The target, a carboxypeptidase regulatory-like domain-containing protein from Chitinophaga: MVIIQYPHKLMANIVTGSIQDTNGNPVPGATETIELTCRAEPNGSGRMIQLANGQNIVYNWIVYMPKGAAVLADGAKVSITQDGRQIAKGQVLRFSKGQLDARLWL

The starting design, an 82-residue minibinder: NNPDDLNSPAARRENRREIESLIRLMRRLVVEERRAGQREQLEQVLDDAAYILRAARKLKGFATAVRHLARIKAAIEEILAQ

This is the structural model for those sequences.
């Protein structure tokens, strides 16, 4: 049993115009659903995260994902489920790739 | 082998290997990220260490790992307080 657990499922809809094909060309107008395993934790302490524009905001959820998870853009709409029940939703405030995992804030 | 039993002999062996590997990695990252002035990366390692520490405390026979993780967590907290 691995001590680091990812018991939740993250679903996001992305616009493929934000994703380039293998030649670097934007793919306009289509919506794609992606699914990732994750661990969502509520912000019980009222911690802030700094946005790209320099603003600090109190986030609602921090979401950890295995290393190598697909990157989600700021503003991407996300739904998180456990055993088929939605436990969190929101828009990505920030995404970060770390050395042990990836994480995002909602 | 019972995948749901975190204290089975197989699960304990796997968790011990993983925890020891994570401890070595986090010690290296603390040194490297401190040298690079990467406070945000240190904050992320701190969160990882705290999570792993909480999980390790629930496992029987991991007192040494718990002590090492607690030392890593405290070291990062001290660096970030500066």
């Amino acid at each position: 049993m691995v001590i680091i657990q990812y018991p939740h499922k993250l679903m996001a809809n992305i616009v493929t115009g934000s994703i380039q094909d293998t030649n670097g060309n934007p793919v306009p107008g289509a919506t794609e659903t992606i699914e990732l395993t994750c661990r969502a934790e509520p912000n019980g302490s009222g911690r802030m995260i700094q946005l790209a524009n320099g603003q600090n905001i109190v986030y609602n959820w921090i979401v950890y994902m295995p290393k190598g998870a697909a990157v989600l853009a700021d503003g991407a709409k996300v739904s998180i489920t456990q055993d088929g029940r939605q436990i969190a939703k929101g828009q990505v405030l920030r995404f970060s790739k770390g050395q042990l995992d990836a994480r995002l804030w909602l | 082998n019972n995948p749901d039993d975190l204290n089975s002999p197989a699960a304990r062996r796997e968790n011990r290997r993983e925890i020891e590997s994570l401890i070595r990695l986090m010690r290296r990252l603390v040194v490297e990220e401190r040298r690079a002035g990467q406070r945000e990366q240190l904050e992320q390692v701190l969160d990882d260490a705290a999570y792993i520490l909480r999980a390790a405390r629930k496992l029987k026979g991991f007192a040494t790992a718990v002590r090492h993780l607690a030392r890593i967590k405290a070291a990062i907290e001290e660096i970030l307080a500066q």

The site combines the target's opening loop, Met1 to Gln5, a loop carrying Leu100, and strands bearing Arg39, Arg94, Ser96, Arg103 and Trp105. The binder's first helix lies against the two loops, while its second also reaches the strands and the target's Arg47. All structures and changes in binding here come from computation, not from measurement.

## Position 14

What happens when the binder's Glu14 goes to Ala? The candidate ranks about the same. Glu14, in the first helix, rests against the target's Met1 and hydrogen-bonds to its backbone, while Ala makes no lasting contact. Those interactions seem dispensable, but the starting sequence remains the working design.

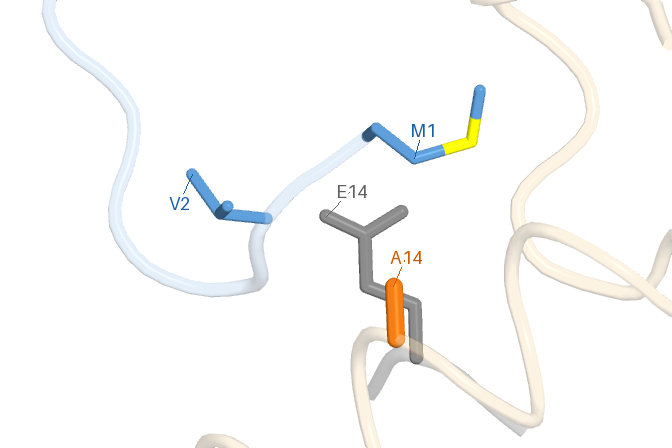
Glu14 to Ala beside Met1 and Val2, with the old side chain gray, the new one orange and target residues blue. In every panel, a dashed line is a polar contact in that particular model; the description keeps to bonds found in a majority of the models.

## Position 47

Does it matter if Asp47, in the second helix, changes to Glu? It is expected to hurt badly. Asp forms salt bridges with the target's Arg47 and Arg103, and with Glu the binder cannot be placed reliably. Since the charge is unchanged, the extra methylene may put the carboxylate out of register with the arginines.

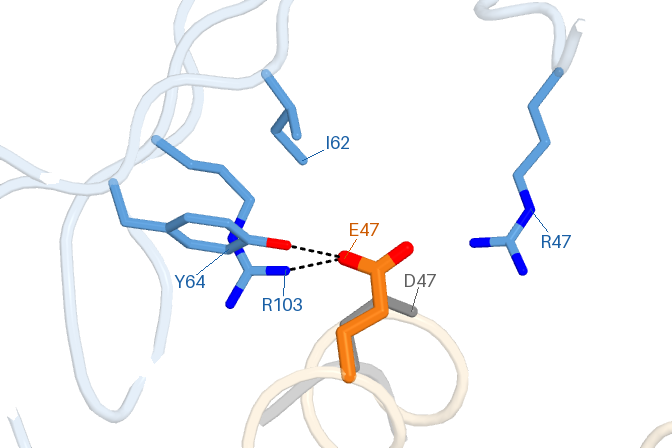
Asp47 to Glu, with the target's Arg47, Tyr64 and Arg103.

## Leucine at 44

How about Gln44 to Leu, in the same helix? This ranks worse. Both residues lie against the target's Arg103 and bond to it through their backbone, but Leu cannot make Gln's hydrogen bond to the target's Ser96. The binder's Asn15 also loses its bond to the target's Ile3 backbone. Leu appears to give up a polar contact with nothing in return.

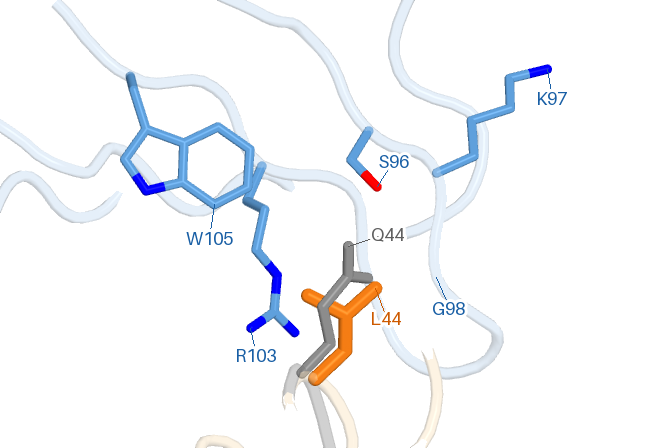
Gln44 to Leu, with the target's Ser96, Arg103 and Trp105.

## Phenylalanine at 44

And Gln44 to Phe? The candidate is expected to be a stronger binder, and it becomes the working design. Phe also forgoes the Ser96 hydrogen bond, but it keeps the backbone bond to Arg103 and settles against the target's Ser96, Arg103 and Trp105. A broad, flat ring probably covers this surface in a way Leu cannot. Elsewhere, the binder's Tyr51 gains a bond to the target's Ile3 backbone, and some first-helix contacts shift.

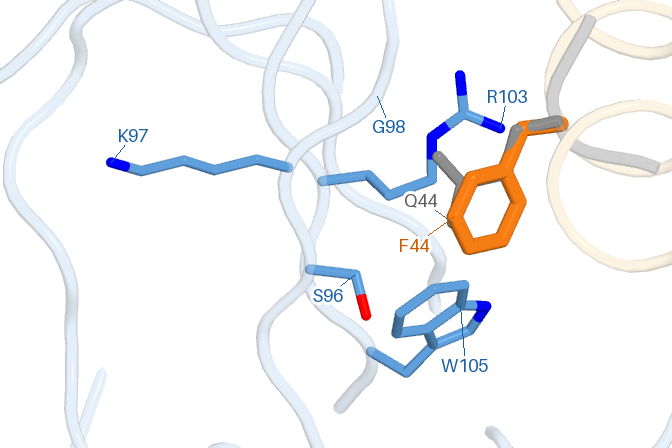
Gln44 to Phe, with the target's Ser96, Arg103 and Trp105.

## Positions 14 and 51

What follows from Glu14 to Pro together with Tyr51 to Val? The pair ranks far worse, with no dependable placement. Glu14 by now only grazes the target, but Tyr51, in the second helix, lies against the target's Ile4 and Arg39 and bonds to the backbone of Ile3 and Gln5. Val lacks that reach and the hydroxyl, while Pro may distort the first helix. Either could be responsible.

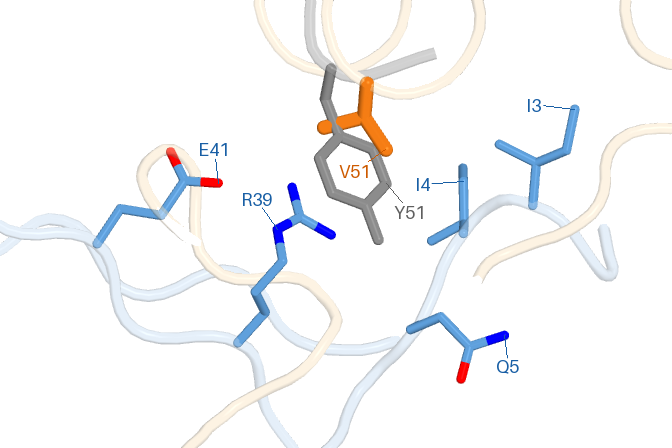
Tyr51 to Val, laid onto the earlier design's pose, with the target's Ile3, Ile4, Gln5 and Arg39.

## Positions 22 and 41

Suppose we change Leu22 to Tyr and the binder's Gln41 to Ser? A much weaker binder is expected, and its position is uncertain. Leu22, in the first helix, sits against the target's Leu100, while Gln41, in the second, merely brushes Lys97 to Gln99. Tyr may be too bulky for this hydrophobic contact, though the swaps are not separated.

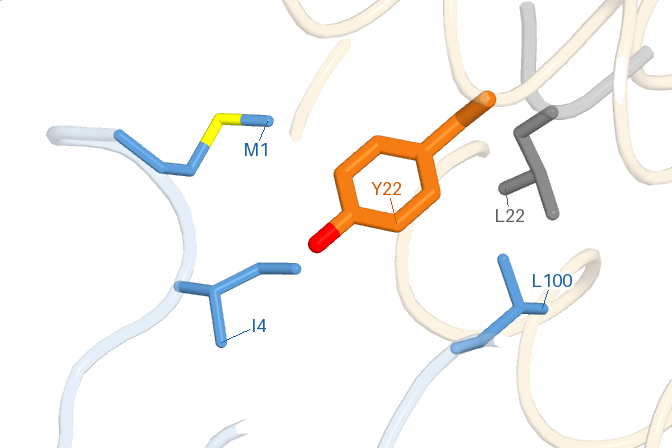
Leu22 to Tyr, with the target's Met1, Ile4 and Leu100.

## Positions 25 and 51

What of Leu25 to Gln with Tyr51 to Asn? Together they are expected to hurt greatly, and no convincing complex emerges. Leu25, in the first helix, covers the target's Gln99 and Leu100, and Tyr51 spans Ile4 and Arg39. Amides can hydrogen-bond, but they offer little nonpolar surface, so both patches plausibly suffer.

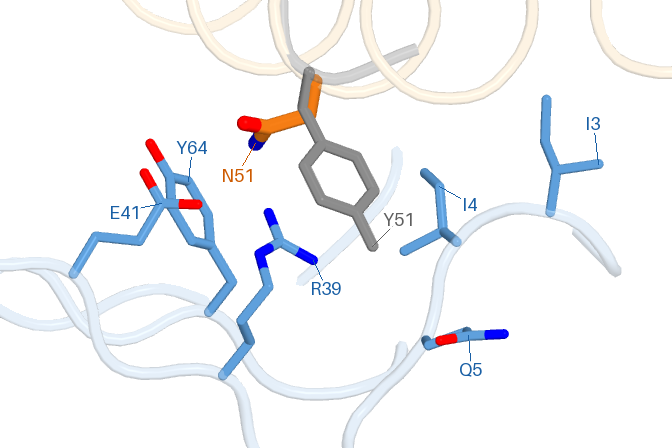
Tyr51 to Asn, with the target's Ile3, Ile4, Gln5 and Arg39.

## Positions 25 and 44

How does Leu25 to Ser fare alongside Phe44 to Leu? Far worse in rank, with no trustworthy binding arrangement. Ser is small and polar where Leu25 meets the target's Leu100, and position 44 loses the ring that reaches Trp105. Leu44 has already ranked below Gln, which Phe surpasses, so it probably contributes. Ser25's share is unknown.

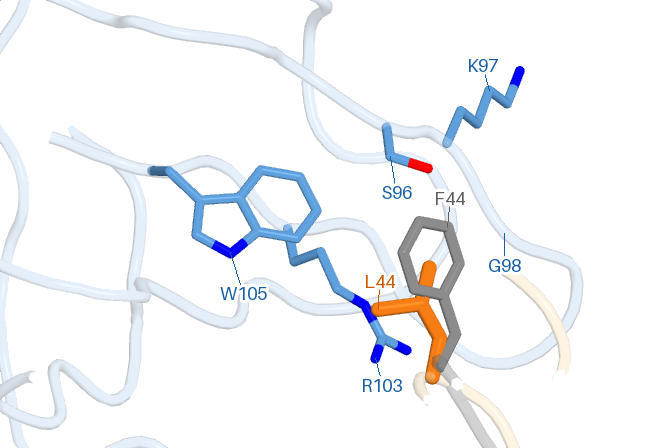
Phe44 to Leu, with the target's Ser96, Arg103 and Trp105.

## Tyrosine at 44, proline at 48

Now what about Phe44 to Tyr and Asp48 to Pro? This candidate is expected to bind much more weakly and cannot be positioned with confidence. Asp48 touches the target's Leu100 and pairs with Arg103, despite the like charge of the target's Asp101 nearby. Pro removes that salt bridge and tends to break helices. Tyr keeps the ring, and its added hydroxyl cannot be judged in this company.

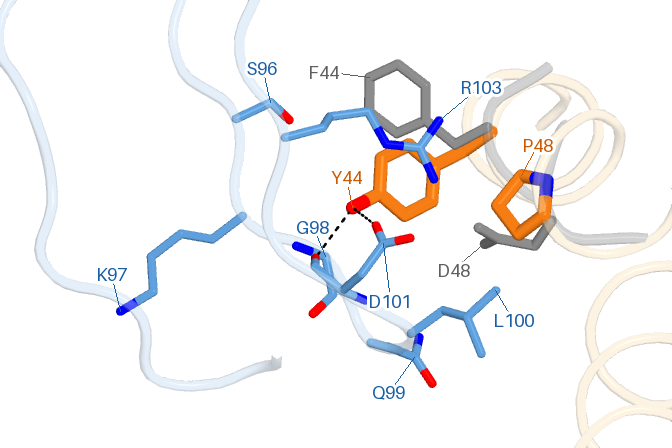
Phe44 to Tyr and Asp48 to Pro, with the target's Ser96, Leu100, Asp101 and Arg103.

## Positions 6 and 33

Where do Leu6 to Arg and Glu33 to Tyr take us? The candidate ranks better, and both swaps enter the working design. In the binder's opening loop, Leu6 touches the target's Val2, whereas Arg touches Met1. In the first helix, Glu33 has no steady partner and Tyr just skims the target's Gln99.

The binder's Met26 and Leu29 regain contact with the Leu100 loop, and Asn15 bonds to the Met1 backbone, while a few contacts go, including Tyr51's bond to Ile3. A subtle reseating may explain the gain, but neither swap can claim it alone.

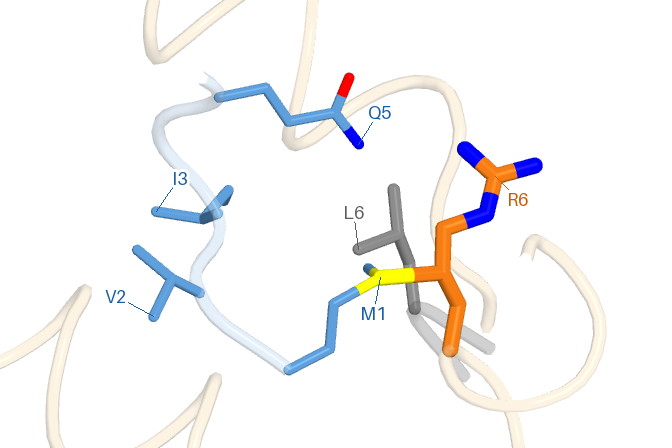
Leu6 to Arg, with the target's Met1, Val2 and Ile3.

## Arginine at 44, glutamate at 48

What do Phe44 to Arg and Asp48 to Glu do? They are expected to hurt. Arg44 hydrogen-bonds to the target's Ser96 and forms a salt bridge with Asp101, but it leaves Trp105 and brings positive charge beside Arg103. Glu48 pairs with the target's Arg39 instead of Arg103. The binder shifts, and its Tyr51 loses hold of Ile4 and Gln5. The new polar bonds apparently do not repay these losses.

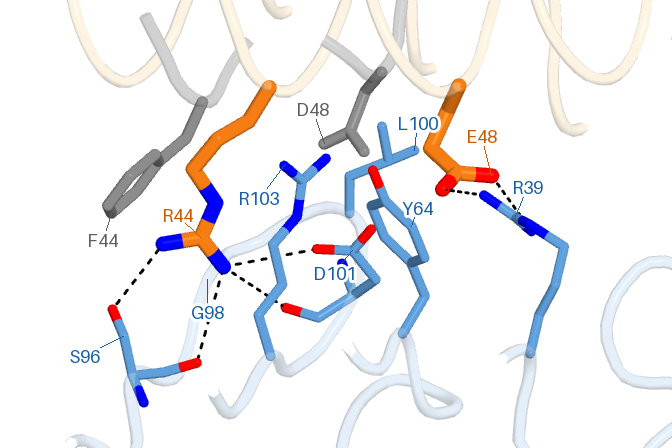
Phe44 to Arg and Asp48 to Glu, with the target's Arg39, Ser96, Asp101 and Arg103.

## Positions 18 and 41

How do Glu18 to Val and the binder's Gln41 to Met compare? They rank far worse, leaving the binding geometry unresolved. Glu18, in the first helix, lies along the target's Val2 and Ile3 and bonds to the Ile3 backbone, which Val's side chain cannot do. Gln41 hardly reaches Ser96, so position 18 is the likelier cause, though this is unproven.

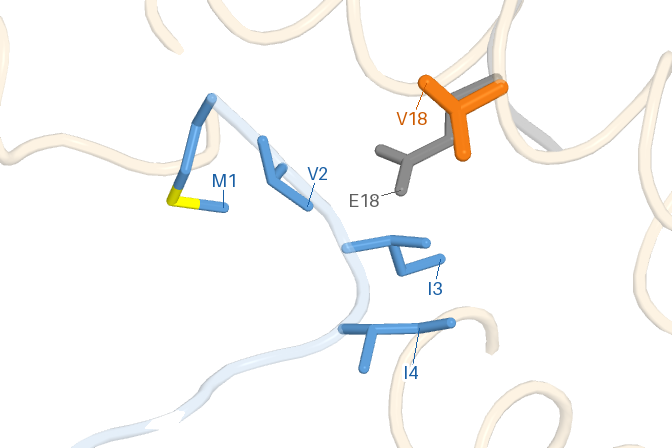
Glu18 to Val, laid onto the earlier design's pose, with the target's Val2 and Ile3.

## Positions 6 and 55

What comes of Arg6 to Glu with Ala55 to Gln? A stronger binder is expected, and this becomes the working design. Glu6 touches the target's Met1 just as Arg does. Gln55, in the second helix, keeps Ala's contact with the target's Ile3 and adds a hydrogen bond to its backbone. That bond is an appealing explanation, but the charge reversal at 6 could also contribute.

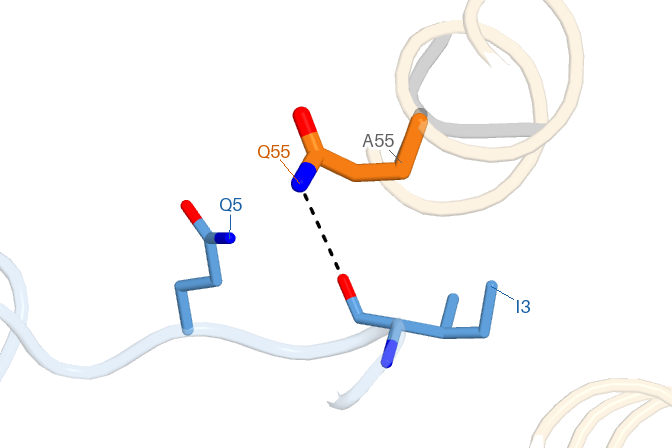
Ala55 to Gln, with the target's Ile3 and Gln5.

## Positions 22 and 48

Do Leu22 to Met and Asp48 to Glu make a difference? They are expected to hurt a great deal. Met keeps Leu22's present contact with the target's Ile4 and adds Leu100, which the binder's Val45 now touches too. Glu48, however, loses the salt bridge to Arg103 while staying near the negative Asp101. Both Glu48 candidates lose that bridge, suggesting that Asp's length matters, although neither tests it alone.

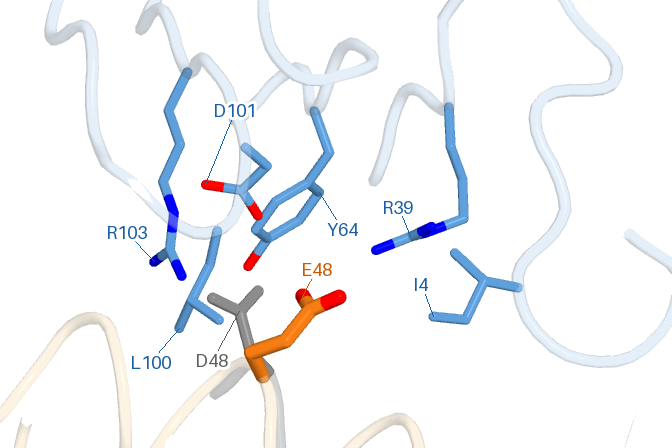
Asp48 to Glu, with the target's Leu100, Asp101 and Arg103.

## Positions 44 and 51

What if we make Phe44 to Glu and Tyr51 to Glu? The candidate ranks far worse and finds no reliable seat. The rings lie against the target's Arg103 and Arg39 respectively, so acids might seem natural partners. But the rings also cover Trp105 and Ile4, and charge probably cannot replace that packing.

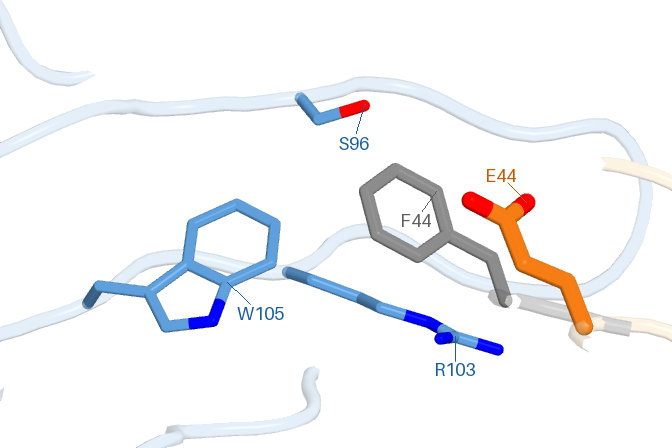
Phe44 to Glu, with the target's Ser96, Arg103 and Trp105.

## Positions 18 and 47

And Glu18 to Asp, paired with Asp47 to Tyr? The result is expected to be a far weaker binder. The shorter Asp18 loses Glu's bond and packing with the target's Ile3. Tyr47 hydrogen-bonds to the target's Arg39 and Glu41 and touches Tyr64, but gives up the salt bridge to the target's Arg47. The binder's Phe44 also loses its backbone bond to Arg103. The new contacts seem poor compensation, though the blame cannot be divided.

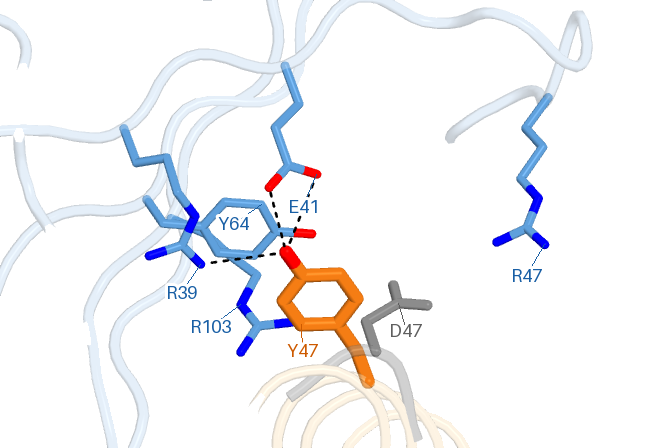
Asp47 to Tyr, with the target's Arg39, Glu41, Arg47 and Tyr64.

## What this target wants

The best design carries Leu6 to Glu, Glu33 to Tyr, Gln44 to Phe and Ala55 to Gln. It ranks far better than the start, with a confidently predicted interface.

Its sequence: NNPDDENSPAARRENRREIESLIRLMRRLVVEYRRAGQREQLEFVLDDAAYILRQARKLKGFATAVRHLARIKAAIEEILAQ

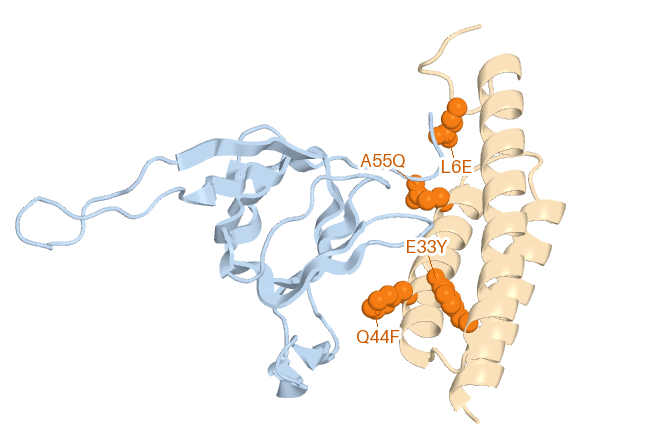
The final complex, target pale blue and binder pale orange, with side chains that differ from the start as orange spheres.

The predictions favor Phe at binder position 44, against the target's Arg103 and Trp105, the one gain traced to a single swap. They favor short acids at 47 and 48, facing the target's Arg47 and Arg103, with the clearest evidence at 47. The binder's Glu40 pairs with the target's Arg94 but is untested.

Paired swaps support, less firmly, keeping Tyr51 over the target's Ile4 and Arg39, and Leu22 and Leu25 against Ile4 and Leu100, where Met26, Leu29 and Ile52 add nonpolar cover. The target's opening loop appears to suit polar side chains long enough to reach its backbone, as the binder's Glu18 and Gln55 do at Ile3. Position 14 tolerates Ala, and position 6 accepts either charge.

The predictions argue against lengthening the acids at 47 and 48, shortening Glu18, placing proline in the helices, or trading the rings at 44 and 51 for smaller or charged side chains. New contacts tend not to help when established ones are lost to make them.